Mutations in a minibinder against a bacterial cyclic nucleotide-binding domain-containing protein

Target, a cyclic nucleotide-binding domain-containing protein from bacteria: MKKLEFKSGQYIFKAGDKGEDLFLLMNGDVGVFLPTNDTKEPNFKVGVNEVFGEMGVIEDKPRMASIRCMSDATVMALSKSEFDIRVEKADPFIRALLRILSQTVRNLQDKK

Starting binder: GLRAEFEQRLLPLLAETQKKVEDKVAEYKAAIAAGDDPEKTSMLKYEMLTGRVASFLFAAQEEMEKYEAAQ

Structure prediction before any mutation:
Amino acid sequence: MKKLEFKSGQYIFKAGDKGEDLFLLMNGDVGVFLPTNDTKEPNFKVGVNEVFGEMGVIEDKPRMASIRCMSDATVMALSKSEFDIRVEKADPFIRALLRILSQTVRNLQDKK
Amino acid sequence: GLRAEFEQRLLPLLAETQKKVEDKVAEYKAAIAAGDDPEKTSMLKYEMLTGRVASFLFAAQEEMEKYEAAQ
Repeated sequence: MKKLEFKSGQYIFKAGDKGEDLFLLMNGDVGVFLPTNDTKEPNFKVGVNEVFGEMGVIEDKPRMASIRCMSDATVMALSKSEFDIRVEKADPFIRALLRILSQTVRNLQDKK
Repeated sequence: GLRAEFEQRLLPLLAETQKKVEDKVAEYKAAIAAGDDPEKTSMLKYEMLTGRVASFLFAAQEEMEKYEAAQ
């Protein structure tokens, strides 16, 4: 994992970018901007300790939104391979809980 | 013991994550039913899925580090 620092107004990535990293917001105010948003107000905000940028990694597709720092911000960047290793090497109890979460997500998706 | 306390600290994190996933699924279904912008619904689906699981993993690993340091 790699710690990255951004200044207010900087983009962590833009819609349409190819991306191979996940990010964890450690500190700062970070906004999500959909491609159709021409305003200065973000559509959503990223919460501290929340992961973002994974869709391009998981689905092998361009970034669906731009992520812009609304203040100075610190993030941890994690590659897909690093994420997978962390899952594989996690404590057996953590892995059991991850399986429960994965099943919760699948159940909710299947019930459309 | 310390191991049991570690495991007990993870259960609230699991419950919190499950709640956030359920809330996001409800938002996603409501957005689709309302005919909302496909890009907005894609972002909700993204936030709902692996982002929540990844966030749980990082929070759980923080607890594991505390447990290891306390041994």

Every structure and effect described here comes from computational prediction, and none was measured.

1. Leucine in place of Phe58, in the binder's second helix, greatly reduced predicted binding. The phenyl ring had rested against target Val51, Leu78 and Arg86. The variant could not be placed reliably on the target, so its contacts are unknown, but this patch probably needs a large hydrophobic group. The starting binder remained the working design.

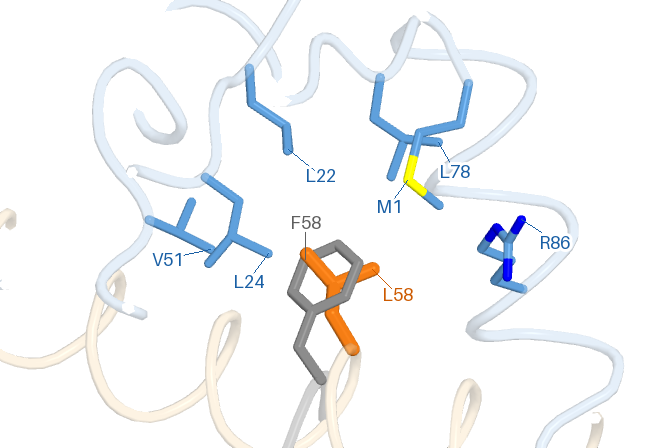
Leucine (orange) in place of binder Phe58 (gray), with target residues in blue, including Val51, Leu78 and Arg86. These views use one predicted model apiece and draw its polar contacts as dashes; the text goes by what most predictions agree on, which may be fewer bonds.

2. With aspartate in place of Lys29 in the first helix, predicted binding improved, and this became the working design. The lysine had only grazed target Lys111, and the aspartate made no lasting contact. Elsewhere, binder Glu27 and Thr41 met target Phe44, while binder Leu44 moved from it to target Met64. Less repulsion from the target's lysine-rich end may have helped, though no direct contact explains the gain.

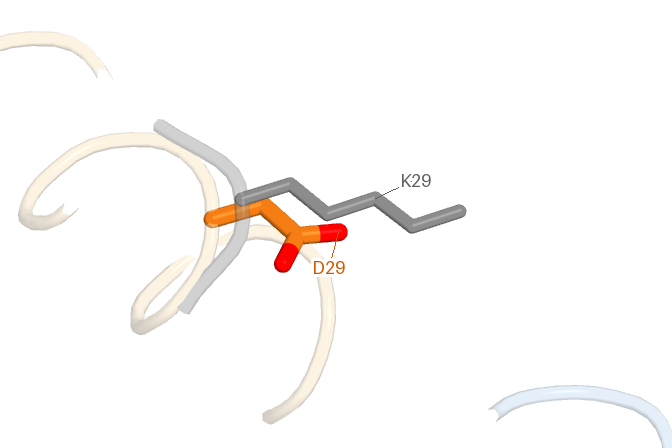
Aspartate in place of Lys29, with the old binder overlaid on the new pose and no target residue near enough to draw.

3. Asparagine in place of Leu10 (first helix) and alanine in place of Tyr46 (second helix) together reduced predicted binding sharply. Leu10 had covered target Phe93 and Leu97, and Tyr46 had lain against target Met55 and Gln109. Both replacements hardly reached the target. Lost hydrophobic packing is the likely cause, though this variant could not apportion it, and neither mutation was kept.

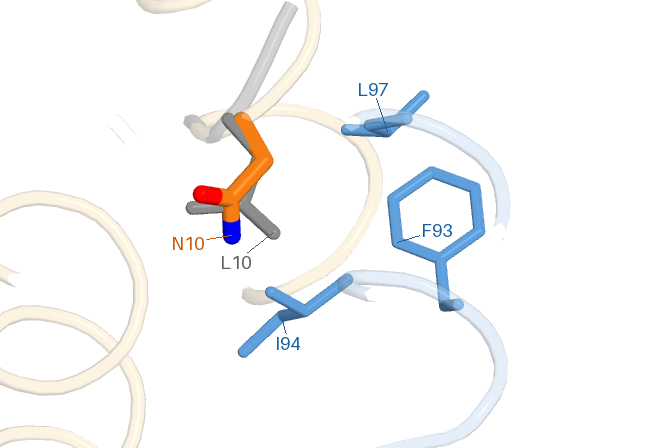
Asparagine in place of Leu10, beside target Phe93, Ile94 and Leu97.

4. Leucine in place of Asp36, in the loop between the binder's helices, brought a large improvement in predicted binding. Where the aspartate had just brushed target Leu34, the leucine settled against target Leu34, Asn43 and Phe44. A nonpolar side chain presumably suits this mostly greasy patch better than a carboxylate, which is costly to strip of water. The mutation joined the working design.

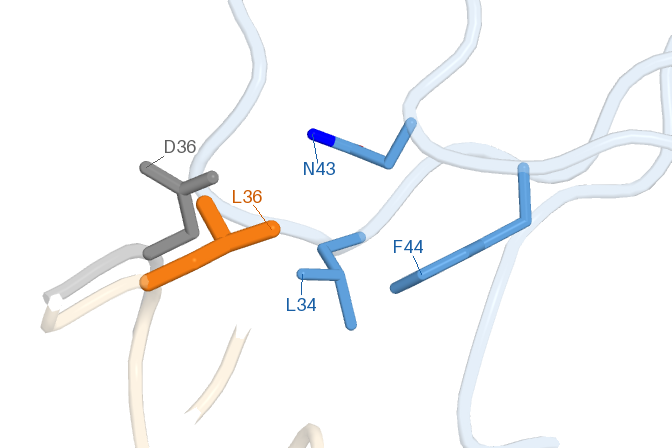
Leucine in place of Asp36, with target Leu34, Asn43 and Phe44.

5. Isoleucine in place of Ala54, in the second helix, reduced predicted binding and was set aside. It kept alanine's contacts with target Val51 and Phe83 and added target Glu54, but binder Leu57 came away from target Phe83, Arg86 and Val87. In this setting, the extra bulk may have cost a neighbor more packing than it supplied.

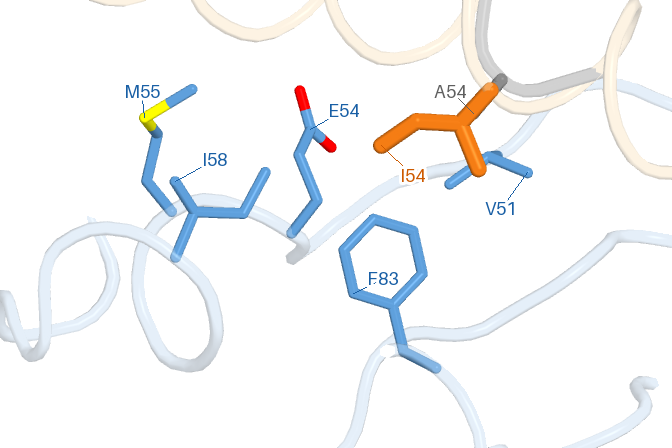
Isoleucine in place of Ala54, among target residues including Val51, Glu54 and Phe83.

6. Glutamate in place of Lys45, in the second helix, also reduced predicted binding. The lysine had no steady partner, whereas the glutamate formed a salt bridge with target Lys112, as did binder Asp29. Binder Lys40 lost touch with target Pro35. These contacts do not readily explain the decline, although exposed salt bridges often contribute little. The working design kept its lysine.

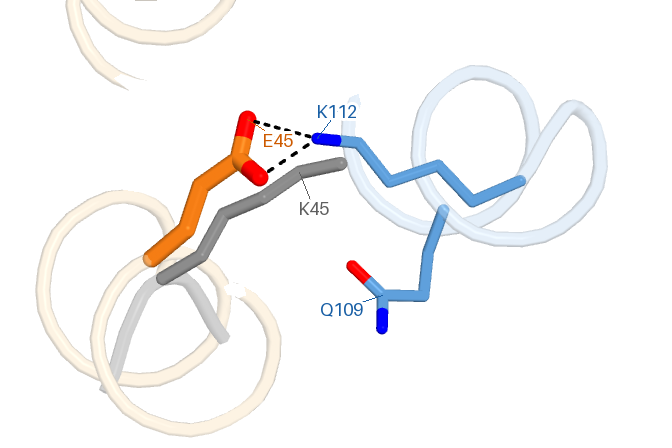
Glutamate in place of binder Lys45, near target Gln109 and Lys112.

7. Methionine in place of Val21, in the first helix, left predicted binding essentially unchanged, so valine stayed. The longer side chain reached target Leu101, Thr104, Val105 and Leu108, of which valine had only skimmed the last two. That gain was possibly offset as binder Lys24 lost its salt bridge to target Glu50 and binder Leu44 left target Val32 and Phe44.

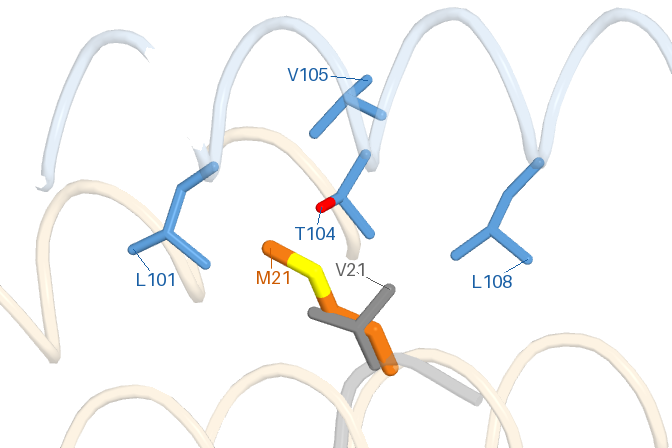
Methionine in place of Val21, facing target Leu101, Thr104, Val105 and Leu108.

8. With tyrosine in place of Leu44 and phenylalanine in place of Gln61, both in the second helix, predicted binding was heavily reduced. Tyr44 still touched target Val32 and Phe44 but exchanged target Ala65 for Leu34. Phe61 leaned on target Arg86 and Val87, where glutamine had made little contact. Binder Tyr28 and Leu36 lost target Phe44 and Asn43, respectively, which suggests crowding around the new tyrosine. Either mutation could have been responsible, and both were dropped.

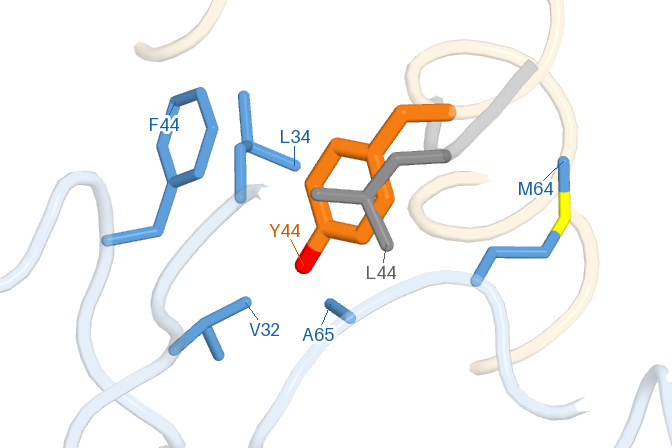
Tyrosine in place of Leu44, with target residues including Val32, Leu34, Phe44 and Ala65.

9. Alanine in place of Val25 (first helix) and leucine in place of Arg52 (second helix) improved predicted binding, and both entered the working design. Ala25 sat against target Leu108 and Leu52 against target Glu50, firming up previously marginal contacts. Binder Ser42 gained hydrogen bonds to target Gln109, and binder Lys45 gained one to the backbone of target Leu108. The helices may have seated more closely, but neither mutation was tested alone.

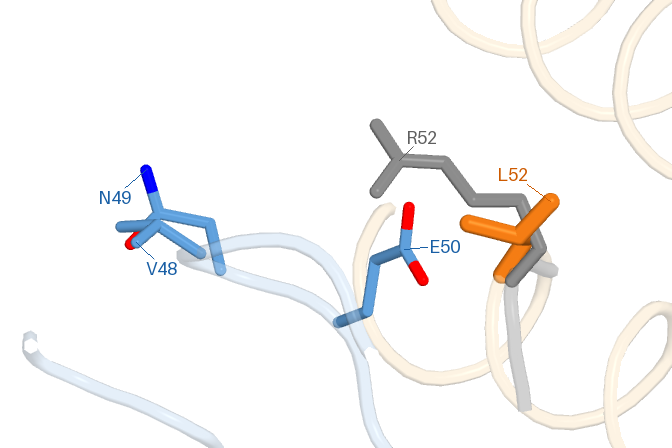
Leucine in place of Arg52, next to target Val48, Asn49 and Glu50.

10. Phenylalanine in place of Tyr28, in the first helix, made no real difference to predicted binding and was not adopted. Either ring lay against target Phe44, so the hydroxyl appears dispensable. The salt bridge from binder Lys24 to target Glu50 disappeared without evident cost.

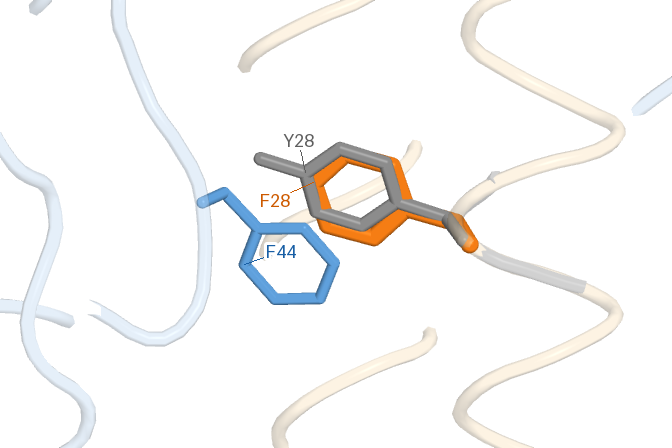
Phenylalanine in place of Tyr28, alongside target Phe44.

11. With isoleucine in place of Glu27, also in the first helix, predicted binding was again unchanged. Both side chains touched target Phe44, suggesting that glutamate's methylene groups already supplied what packing this position could offer. Glutamate was retained.

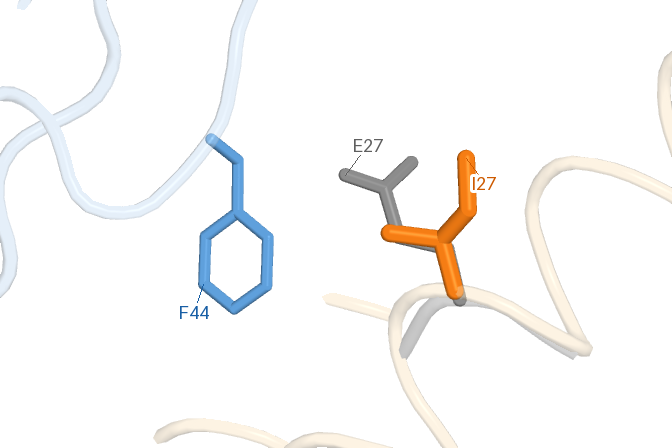
Isoleucine in place of Glu27, alongside target Phe44.

12. Aspartate in place of Glu47 and isoleucine in place of Leu52, both in the second helix, left predicted binding level. Asp47 avoided glutamate's close approach to the like charge of target Glu54 and hydrogen-bonded to that residue's backbone, while keeping the bond to target Met55. Ile52 met target Glu50 as leucine had. The apparently tidier electrostatics gave the pair no net benefit, and it was not carried forward.

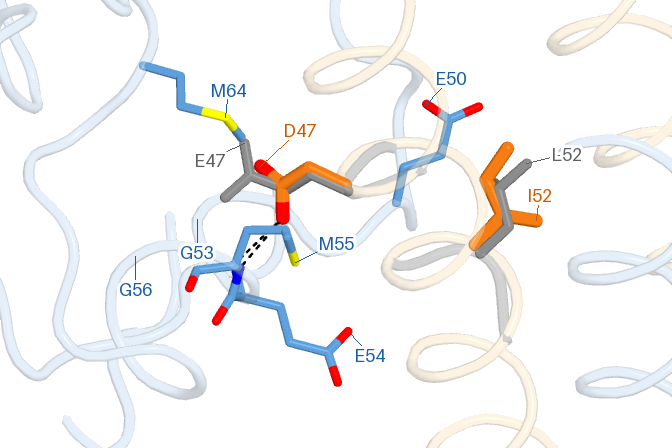
Aspartate in place of Glu47 and isoleucine in place of Leu52, with target residues including Glu50, Glu54, Met55 and Met64.

13. Serine in place of Tyr46 had little effect on predicted binding, and tyrosine stayed. The ring's packing against target Met55, Val105 and Gln109 gave way to a hydrogen bond with Gln109, while binder Ser42 lost its own bonds to that residue. Tolerance of so small a side chain hints that the damage in variant 3 came mainly from losing Leu10, although the replacement and background differed.

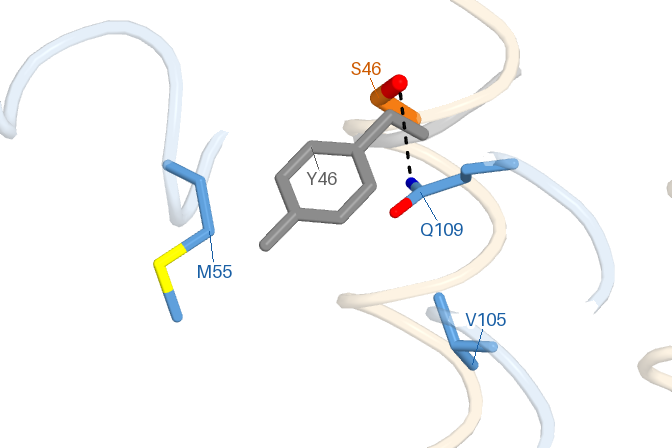
Serine in place of Tyr46, with target Met55, Val105 and Gln109.

14. With tryptophan in place of Val53, in the second helix, predicted binding held steady. Valine had touched only target Leu101. The indole also reached target Phe83, Val87, Leu98 and Ser102, with hydrogen bonds to Ser102 and the Leu98 backbone. The contacts do not explain why this brought no gain, and the working design kept valine.

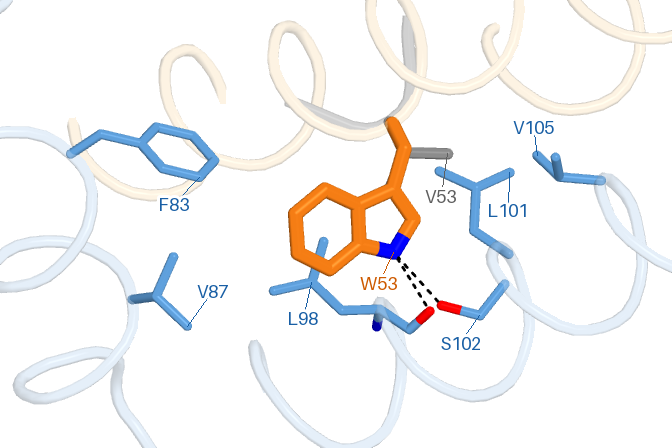
Tryptophan in place of Val53, among target residues including Phe83, Leu98, Leu101 and Ser102.

15. Arginine in place of Thr50 and isoleucine in place of Ala60, both in the second helix, reduced predicted binding and were discarded. Arg50, like threonine, made only glancing contact, and Ile60 touched target Ile94 as alanine had. However, binder Phe6 lost target Ile94, binder Met64 lost target Asp91, and binder Gln61 lost its bond to the backbone of target Arg86. Isoleucine may have wedged this end open, though the new charge could also have contributed.

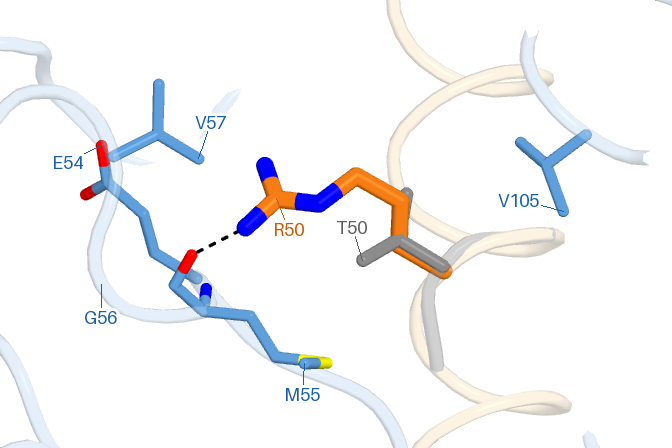
Arginine in place of Thr50, near target residues including Glu54, Met55 and Val105.

16. Isoleucine in place of Val21 and serine in place of Lys24, both in the first helix, left predicted binding about the same. Ile21 gained packing against target Leu101 and Val105, while Ser24 gave up lysine's salt bridge to target Glu50 and its hydrogen bond to the backbone of target Lys45. The effects may have cancelled or both been small, and neither mutation was kept.

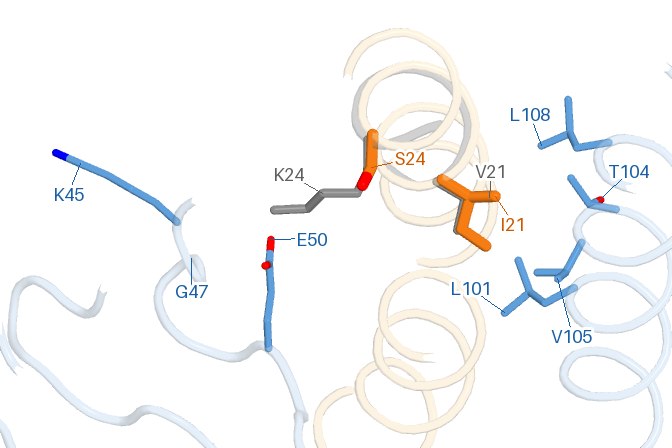
Isoleucine in place of Val21 and serine in place of Lys24, with target residues including Lys45, Glu50, Leu101 and Val105.

17. Isoleucine in place of Ala54, now paired with glutamine in place of Met64 farther along the second helix, improved predicted binding, and both were kept. Ile54 again added target Glu54, and binder Leu57 again lost target Arg86 and Val87. Methionine had simply rested on target Asp91, whereas Gln64 hydrogen-bonded to the backbone of target Lys89 and Asp91 and touched target Ala90 and Ile94. Given variant 5, the amide's fit to this exposed backbone is the likelier benefit, but glutamine was never tested alone and the working design had since changed.

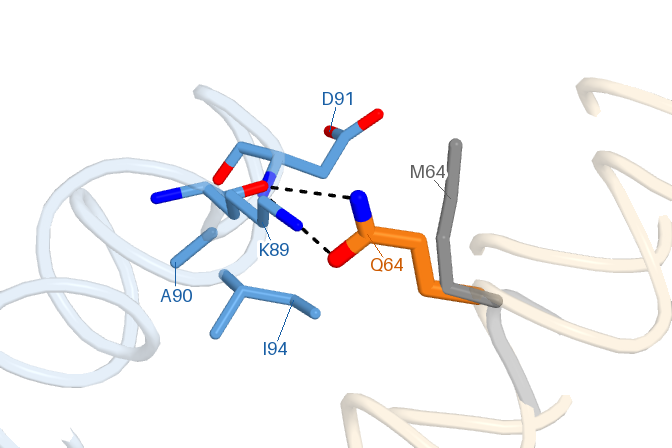
Glutamine in place of binder Met64, with target Lys89, Ala90, Asp91 and Ile94.

Variant 17 was the best overall, with predicted binding greatly improved over the start and a confidently modelled interface. It carried the new residues Ala25, Asp29, Leu36, Leu52, Ile54 and Gln64.

Final binder: GLRAEFEQRLLPLLAETQKKVEDKAAEYDAAIAAGLDPEKTSMLKYEMLTGLVISFLFAAQEEQEKYEAAQ

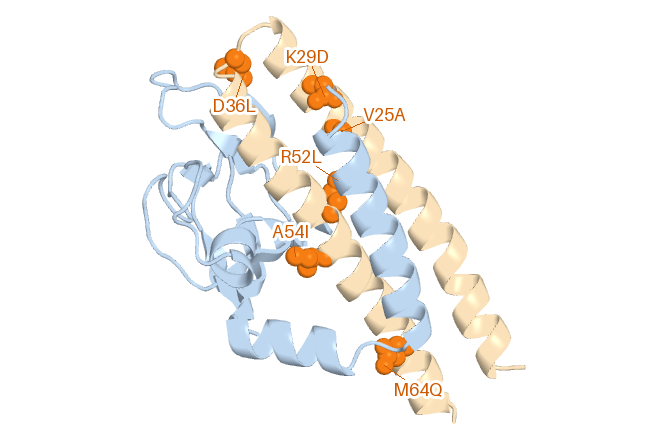
The final complex, with the target pale blue, the binder pale orange and side chains that differ from the start as orange spheres.

For this target, the predictions favor hydrophobic anchors on the binder: an aromatic ring at 58 against target Val51, Leu78 and Arg86, leucine at 36 against target Leu34 and Phe44, and probably leucine at 10 against target Phe93 and Leu97. They also favor aspartate over lysine at 29, alanine at 25 paired with an aliphatic residue at 52, and a hydrogen-bonding glutamine at 64 paired with isoleucine at 54.

Binder positions 21, 27, 28, 46 and 53 tolerated change, and extra contacts there did not improve predicted binding. The predictions argue against shrinking Phe58, placing glutamate at 45 or enlarging Ala54 alone. They also disfavor three pairs: asparagine at 10 with alanine at 46, aromatic rings at 44 and 61, and arginine at 50 with isoleucine at 60.